The target is the type II toxin-antitoxin system MqsA family antitoxin from Methanothrix, or possibly one domain of it.

Target sequence: MSSVAHDCCCKIGKMREGRHDFMARIEDEIIVIKDVTVLICDTCGEIEYTLEVSREIDRIRKEFLAGRLRARPLAAKEVVFKPQRADSIA

Starting minibinder: SDFDVKAERTKGNNTFTFFRLADGVLVRVDGSDTVQEIPANDEPVPVRTKDGPVTFTPEELREIRAEVLS

The two are predicted to dock like this:
């Protein structure tokens, strides 16, 4: 079944088949699933997933949690938000 | 197999089911063949239905996230 264009919530654009990287945190890891087939609004960029694609993403999550997912390592940096006090007096 | 429904809401003539996917929340409108991700940005979220968008408030979404992500 090919996707069918339909109206976006933005009331201006149409949802069209496209590709997008799915990124999520799973426990204390970050997983990027590249080149996922999605529906994308051609105006505002809103993303929708078919149920089939969503199930595949969930299967990948389960394989990751089971330690069976083969993935290329990516470099990432984590910074804890620690705002400095903005003292206008000193 | 299928996603486990973690929360359900009725607004107007639509039933919305919510699922956990990784650290996020997805929503499906009954009868839809697609799902929408709920951003974690504390903004109102319009969800597409056959009868036009239905918007969930940040307060509603906080409650839903608590049910789904607990």
């Amino acid at each position: 079944m090919s996707s069918v264009a339909h109206d976006c919530c933005c009331k201006i654009g149409k949802m069209r088949e496209g590709r997008h990287d799915f990124m999520a945190r799973i426990e204390d890891e970050i997983i990027v699933i590249k080149d996922v087939t999605v529906l994308i609004c051609d105006t505002c960029g809103e993303i929708e997933y078919t149920l089939e694609v969503s199930r595949e993403i969930d299967r990948i999550r389960k394989e990751f949690l089971a330690g069976r997912l083969r993935a290329r390592p990516l470099a990432a940096k984590e910074v804890v938000f620690k705002p400095q006090r903005a003292d206008s007096i000193a | 197999s299928d996603f486990d429904v973690k929360a359900e809401r009725t607004k107007g003539n639509n039933t919305f089911t919510f699922f956990r996917l990784a650290d996020g929340v997805l929503v499906r409108v009954d009868g839809s063949d697609t799902v929408q991700e709920i951003p974690a940005n504390d903004e109102p979220v319009p969800v597409r239905t056959k009868d036009g968008p239905v918007t969930f408030t940040p307060e509603e979404l906080r409650e839903i996230r608590a049910e789904v992500l607990s």

Nothing here was measured in a lab: all structures and binding effects are computational predictions.

The first round made two mutations in the binder, E37A and R48Y. E37 only grazed the target's Y49, while R48 lay against the target's H6, hydrogen-bonded to it and formed a salt bridge with the target's E48. With both made, predicted binding got worse, and the model found no convincing pose. Tyrosine cannot supply arginine's positive charge, so the salt bridge was a plausible casualty, though E37A may have contributed.

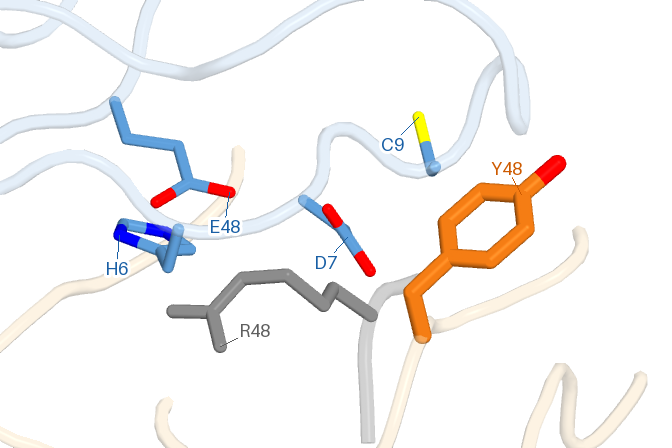
R48Y beside target H6, D7, C9 and E48, with the old side chain in gray, the new one in orange and target residues in blue. Only one of the repeated predictions is pictured each time, with dashes for its possible hydrogen bonds; only those that persist from model to model count as bonds in the text.

Round two tried V35P. The binder's V35 rested against the target's Y49, and their backbones shared a hydrogen bond. The variant was predicted to bind less tightly than the current lead, still the starting design, and could not be placed reliably. Proline lacks a backbone NH and fits poorly in most strands, so it probably disrupted that pairing.

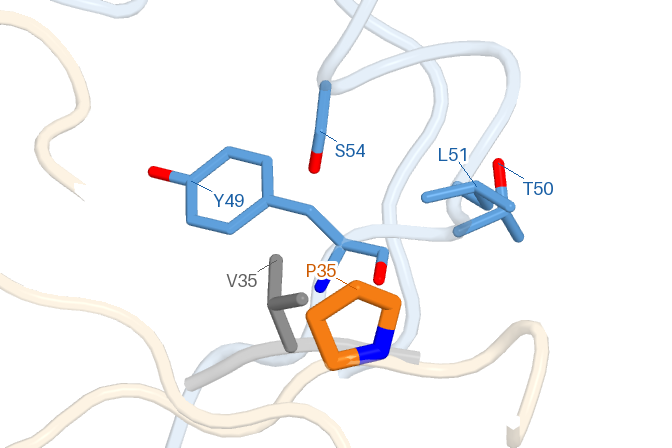
V35P with target Y49, T50, L51 and S54.

Round three made F3L, in a binder loop where phenylalanine leaned on S54, R55 and D58 of a target helix. Modelled recognition continued about unaltered. Leucine reached the same residues, suggesting that this surface did not require an aromatic ring.

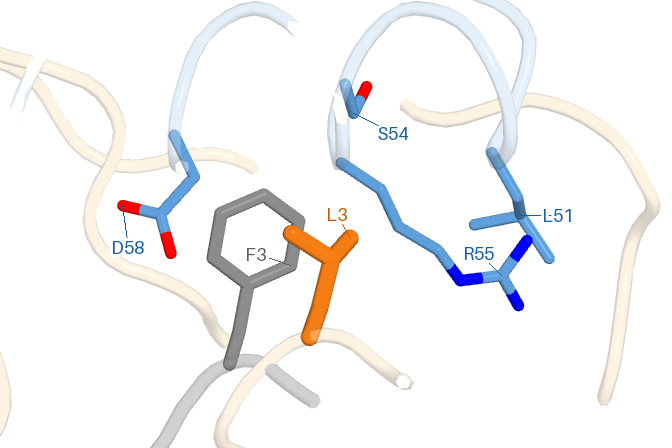
F3L with target L51, S54, R55 and D58.

Round four paired R28I with T34E. The binder's R28 lay against the target's L51, and T34 hydrogen-bonded to the target's E48. The short version was worse predicted binding, with no dependable pose. Glutamate beside the target's E48 could bring charge repulsion, and isoleucine lacks arginine's reach, but the two effects were not separated.

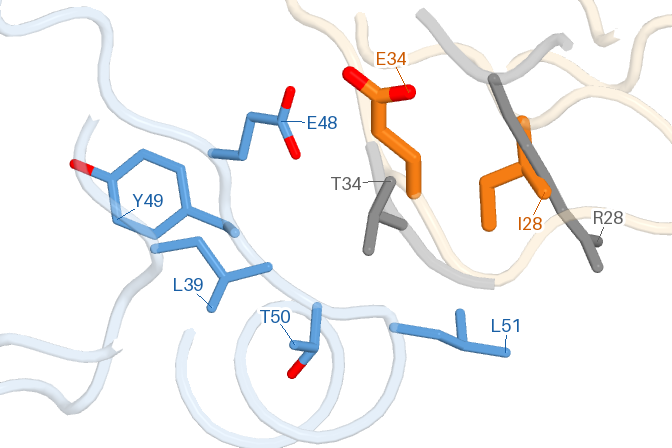
T34E and R28I with target L39, E48, Y49, T50 and L51.

Round five combined D23N, R28H, E37D and R48L. The binder's D23 touched the target's R25 and hydrogen-bonded to its backbone. The other three met the target as before: R28 at L51, E37 faintly at Y49, and R48 at H6 and E48. Computed affinity decreased, and the pose became uncertain. Leucine could make neither of R48's polar interactions, though any of the four mutations might have been responsible.

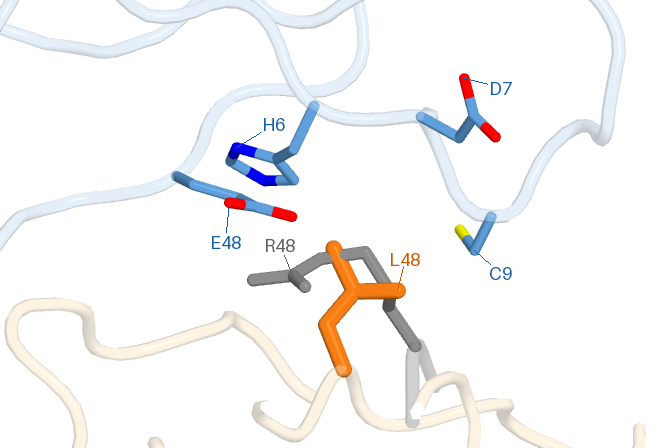
R48L with target H6, D7, C9 and E48.

Round six tried V35A, at the residue paired with the target's Y49, and P46D, where proline touched the target's C9. The binder was predicted to bind about equally well, so the lead stayed. A35 lost the side-chain contact but kept the backbone hydrogen bond, and D46 still met C9. Binder L21, A22 and D23 gained contacts with target S54, F22 and A24, respectively. Set beside V35P, this suggested that the backbone mattered more than the side chain at position 35.

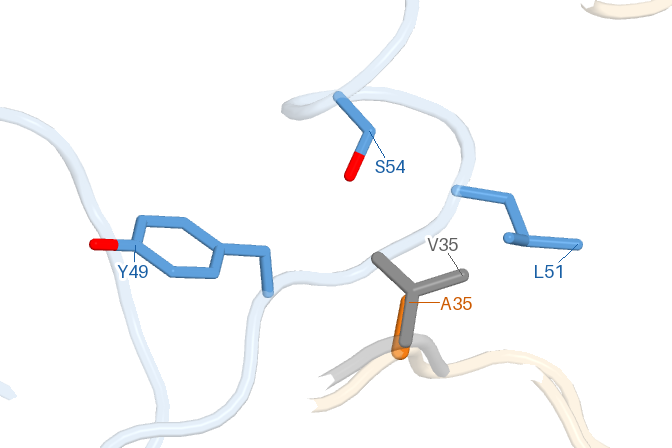
V35A with target Y49, L51 and S54.

Round seven brought L21T and R48I. The binder's L21 nestled against the target's F22, I57 and D58, while R48 held the target's H6 and E48. This variant was predicted to bind less tightly than the current lead and had no trustworthy pose. Threonine offers less greasy surface than leucine, and isoleucine has no charge, so either site could have suffered.

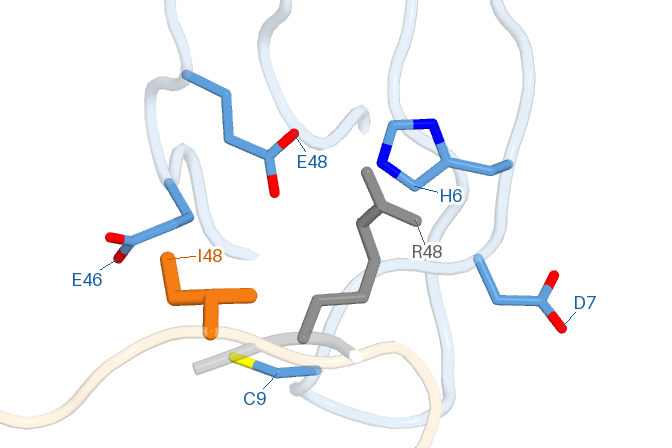
R48I with target H6, D7, C9, E46 and E48.

Round eight revisited F3L, against the target's S54, R55 and D58, and added A22V, where alanine just brushed the target's A24, R25, I26 and R61. Predicted recognition deteriorated, and the model could not settle on a pose. Since F3L alone had been neutral, suspicion fell on valine or on the combination, but there were no contacts to explain why.

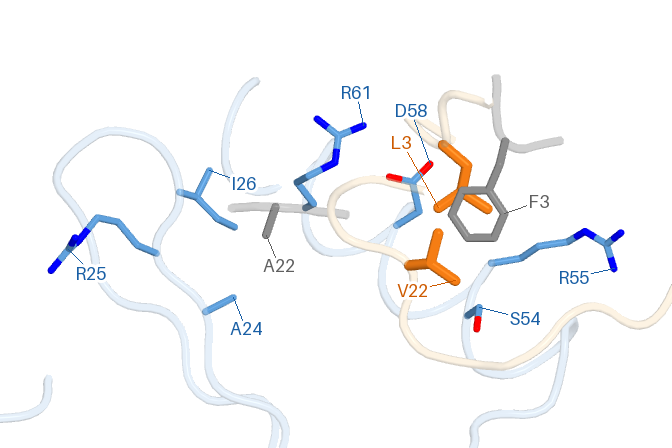
F3L and A22V, laid onto the earlier design's pose, with target A24, R25, I26, S54, R55, D58 and R61.

Round nine made D2E and L21Y. The binder's D2 formed a salt bridge with the target's R55, and L21 sat against the target's F22, I57 and D58. The prediction was poorer binding, again without a reliable pose. D2E kept the negative charge, making the bulkier tyrosine the more obvious suspect, although neither was tested alone.

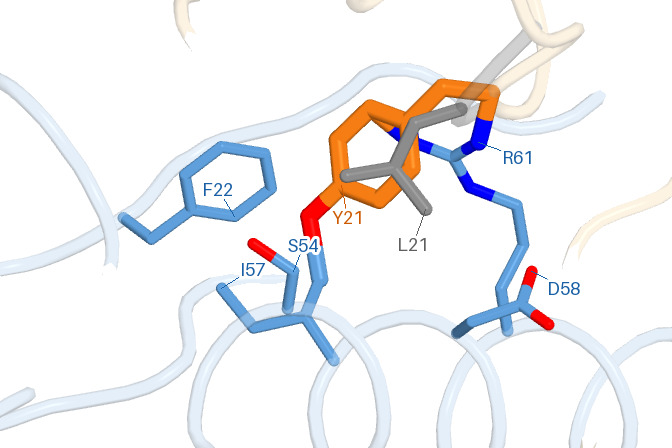
L21Y with target F22, S54, I57, D58 and R61.

Round ten combined K11I, A22I, G24V and E43R. The binder's A22 skimmed the target's A24, R25, I26 and R61, and the other three had no lasting contact. Predicted affinity increased, and this design became the current lead. I22 pressed against the target's A24, I26 and R61, and V24 reached the target's F22, while I11 and R43 stayed out of contact. Binder L26 and Q36 also settled against target Y49 and E46, and binder E37 gained a backbone hydrogen bond with target I47. Better cover of the hydrophobic patch around the target's F22 may have helped, but no single mutation could be credited.

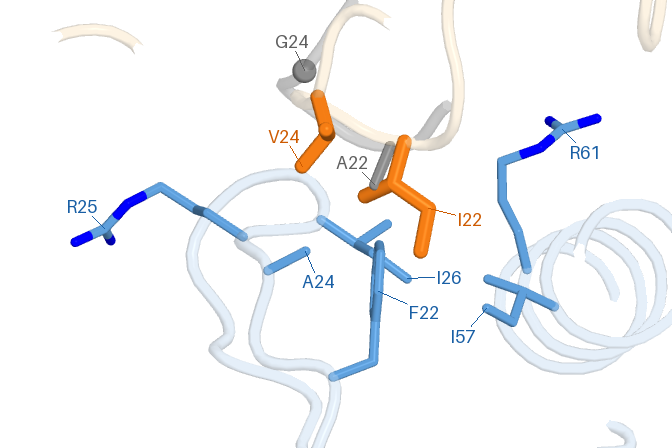
A22I and G24V with target F22, A24, R25, I26, I57 and R61.

Round eleven tried L21R and R48L on the new lead. The binder's L21 contacted the target's F22, S54, I57 and D58, and R48 still engaged the target's H6 and E48. With both made, the binder was predicted to bind far worse, and no credible pose emerged. The pair probably put a charge into a partly greasy site while removing one from a salt bridge.

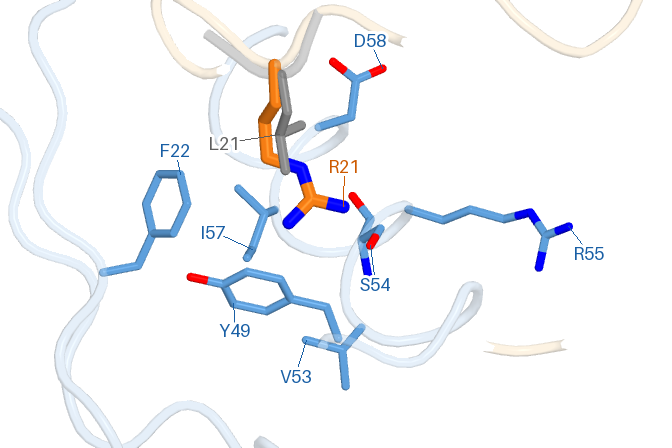
L21R, laid onto the earlier design's pose, with target F22, Y49, V53, S54, R55, I57 and D58.

Round twelve made only L26M, where the binder's leucine rested on the target's Y49. The variant was predicted to bind more tightly and took over as the current lead. Methionine kept that contact, and binder I22 gained one with target I57, while binder F3, T34 and Q36 stopped leaning on target D58, T50 and E46, respectively. A flexible, unbranched side chain may fit better against the tyrosine ring, though the contacts alone did not explain the gain.

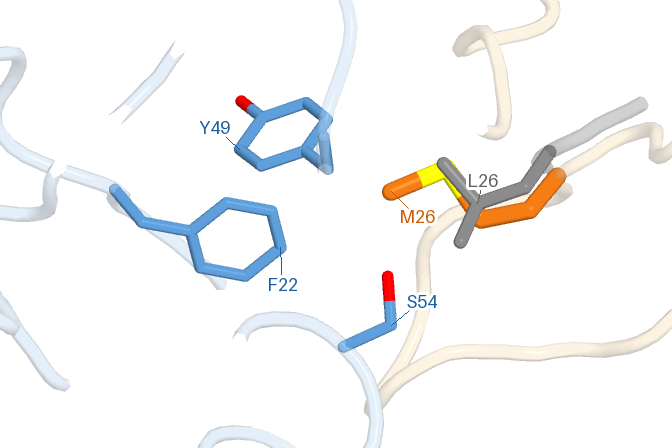
L26M with target F22, Y49 and S54.

Round thirteen returned to F3L, with the binder's phenylalanine now touching the target's S54 and R55. Computed recognition was essentially unchanged, and the lead kept F3. Leucine preserved both contacts, although binder Q36 slipped away from target E48. Once again the ring seemed dispensable.

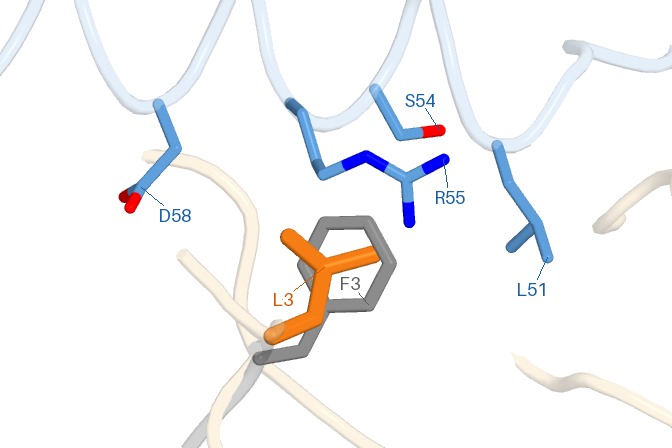
F3L with target L51, S54, R55 and D58.

Round fourteen combined F3I, R28K, D33K and T34V. The binder's F3 met the target's S54 and R55, R28 touched the target's L51, and D33 shared a backbone hydrogen bond with that leucine. T34 hydrogen-bonded to the target's E48 and lay against its Y49. In short, the model predicted weaker binding. I3 and K28 kept their predecessors' contacts, but K33 lost the backbone bond, and V34, lacking a hydroxyl, could only rest against E48 and Y49. Those missing hydrogen bonds were the likeliest cause.

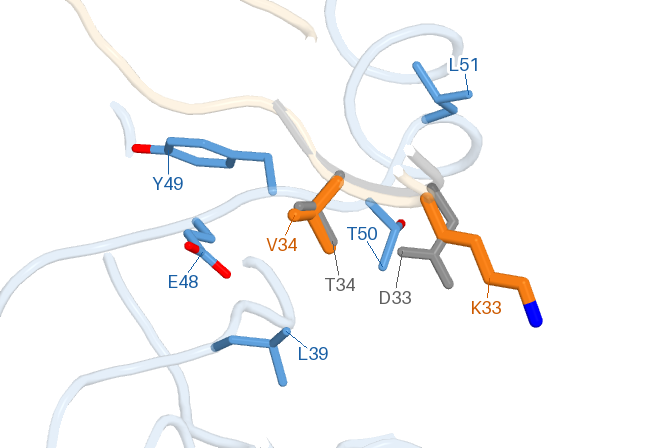
T34V and D33K with target L39, E48, Y49, T50 and L51.

Round fifteen tried V35I, at the binder residue paired with the target's Y49, and V47M, where valine lightly touched the target's C9. Modelled affinity held, and neither mutation was kept. I35 retained the backbone bond while its side chain shifted to the target's L51, and M47 remained marginal. This again suggested some freedom at position 35, provided the backbone pairing survived.

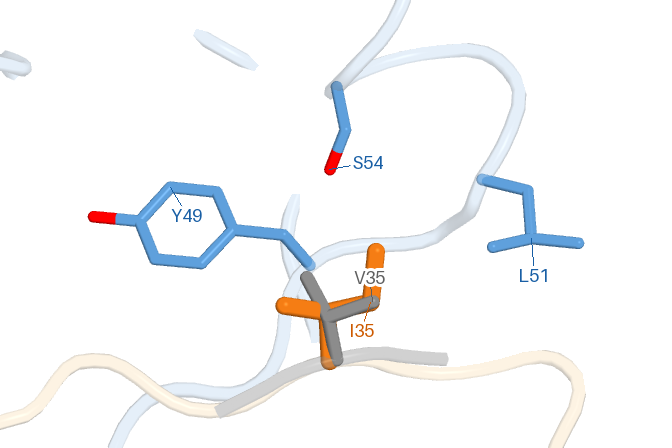
V35I with target Y49, L51 and S54.

Round sixteen made I22A and E59D. The binder's I22 touched the target's F22, A24, I26, I57 and R61, while E59, in a binder helix, had no stable contact. The binder was predicted to bind better, and both mutations entered the current lead. Of those target residues, the restored alanine kept only I26, but binder V24 gained target A24. D59 stayed clear of the target. The contacts did not account for the gain, though it suggested that isoleucine had not been essential to round ten's.

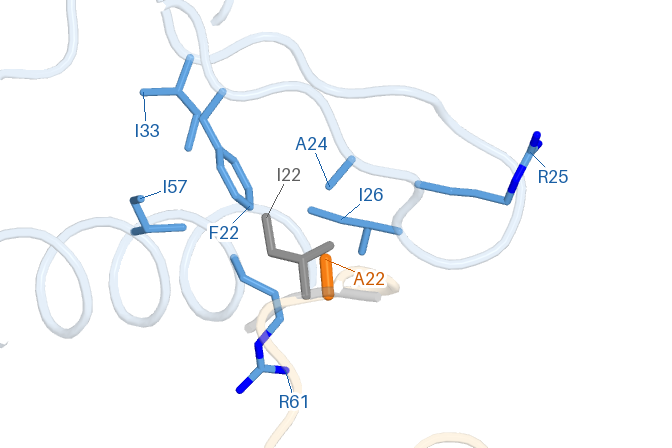
I22A with target F22, A24, R25, I26, I33, I57 and R61.

Round seventeen combined A22V, R28F, E37Y and P53V. The binder's A22 touched target I26, R28 touched target L51, E37 hydrogen-bonded to target Y49, and P53 lay against target C9 and K11. The variant was predicted to bind far less tightly than the current lead. V22 spread onto the target's F22, A24, I26 and R61, and F28 kept L51, but Y37 lost the hydrogen bond and V53 hardly reached C9. Binder T34 also lost its bond to target E48. Extra hydrophobic contact apparently could not offset these losses.

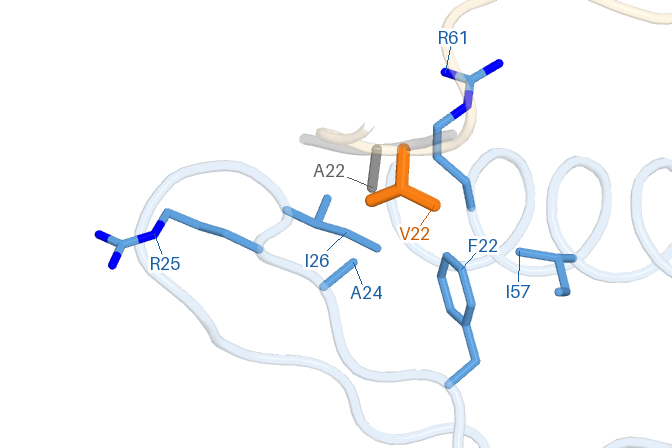
A22V with target F22, A24, R25, I26, I57 and R61.

Round eighteen made A40D and V45L, at binder positions with no persistent target contact. Predicted recognition improved, and both were kept. D40 remained out of contact, and L45 only skimmed the target's E46. Elsewhere, binder M26 reached target F22 and binder Q36 hydrogen-bonded to target E46, while Q36 and P53 let go of target E48 and K11. The benefit may have been indirect, through a small adjustment of the binder's strands.

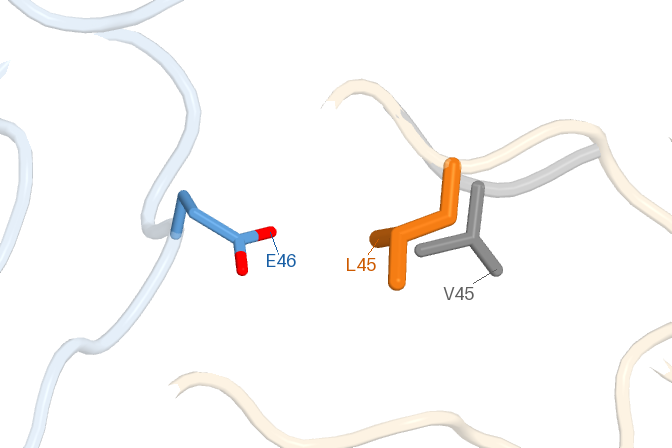
V45L with target E46.

That design was the best overall, with a confidently modelled interface and far better predicted binding than the start. It carried K11I, G24V, L26M, A40D, E43R, V45L and E59D.

Final sequence: SDFDVKAERTIGNNTFTFFRLADVVMVRVDGSDTVQEIPDNDRPLPVRTKDGPVTFTPDELREIRAEVLS

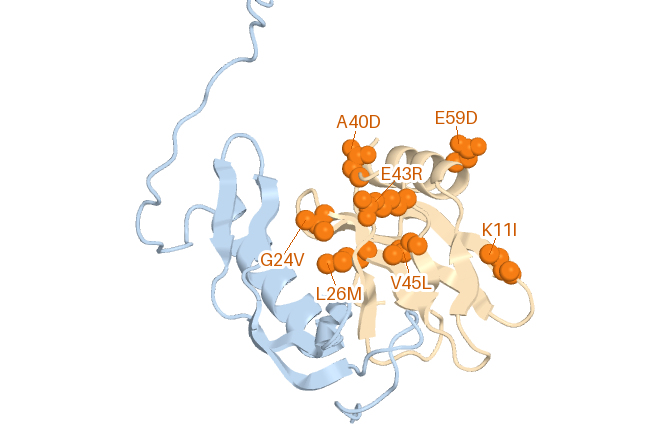
The final complex, with the target in pale blue, the binder in pale orange and side chains that differ from the start as orange spheres.

For this target, the predictions favor a binder strand running alongside target residues 46 to 51. That means backbone hydrogen bonds from binder D33 and V35 to target L51 and Y49, supported by polar side chains at T34, Q36 and E37 bonding to target E48, E46 and Y49. Alanine or isoleucine appeared tolerable at binder position 35, but proline is best avoided.

They also favor hydrophobic side chains beside that strand: binder L21 against the target's S54, I57 and D58, V24 against its F22 and A24, and M26 against its F22 and Y49. Alanine was enough at binder position 22, and both variants with valine there fared worse. Phenylalanine or leucine served at position 3.

Around the edges, the favored design kept binder R48 at target H6 and E48, D2 at target R55, D23 at target R25 and R28 at target L51. Every variant that replaced L21, R28, T34 or R48 was predicted to bind worse, though always with other mutations present. The cautious reading is to keep those residues, and to avoid trading hydrogen bonds or salt bridges for extra hydrophobic bulk.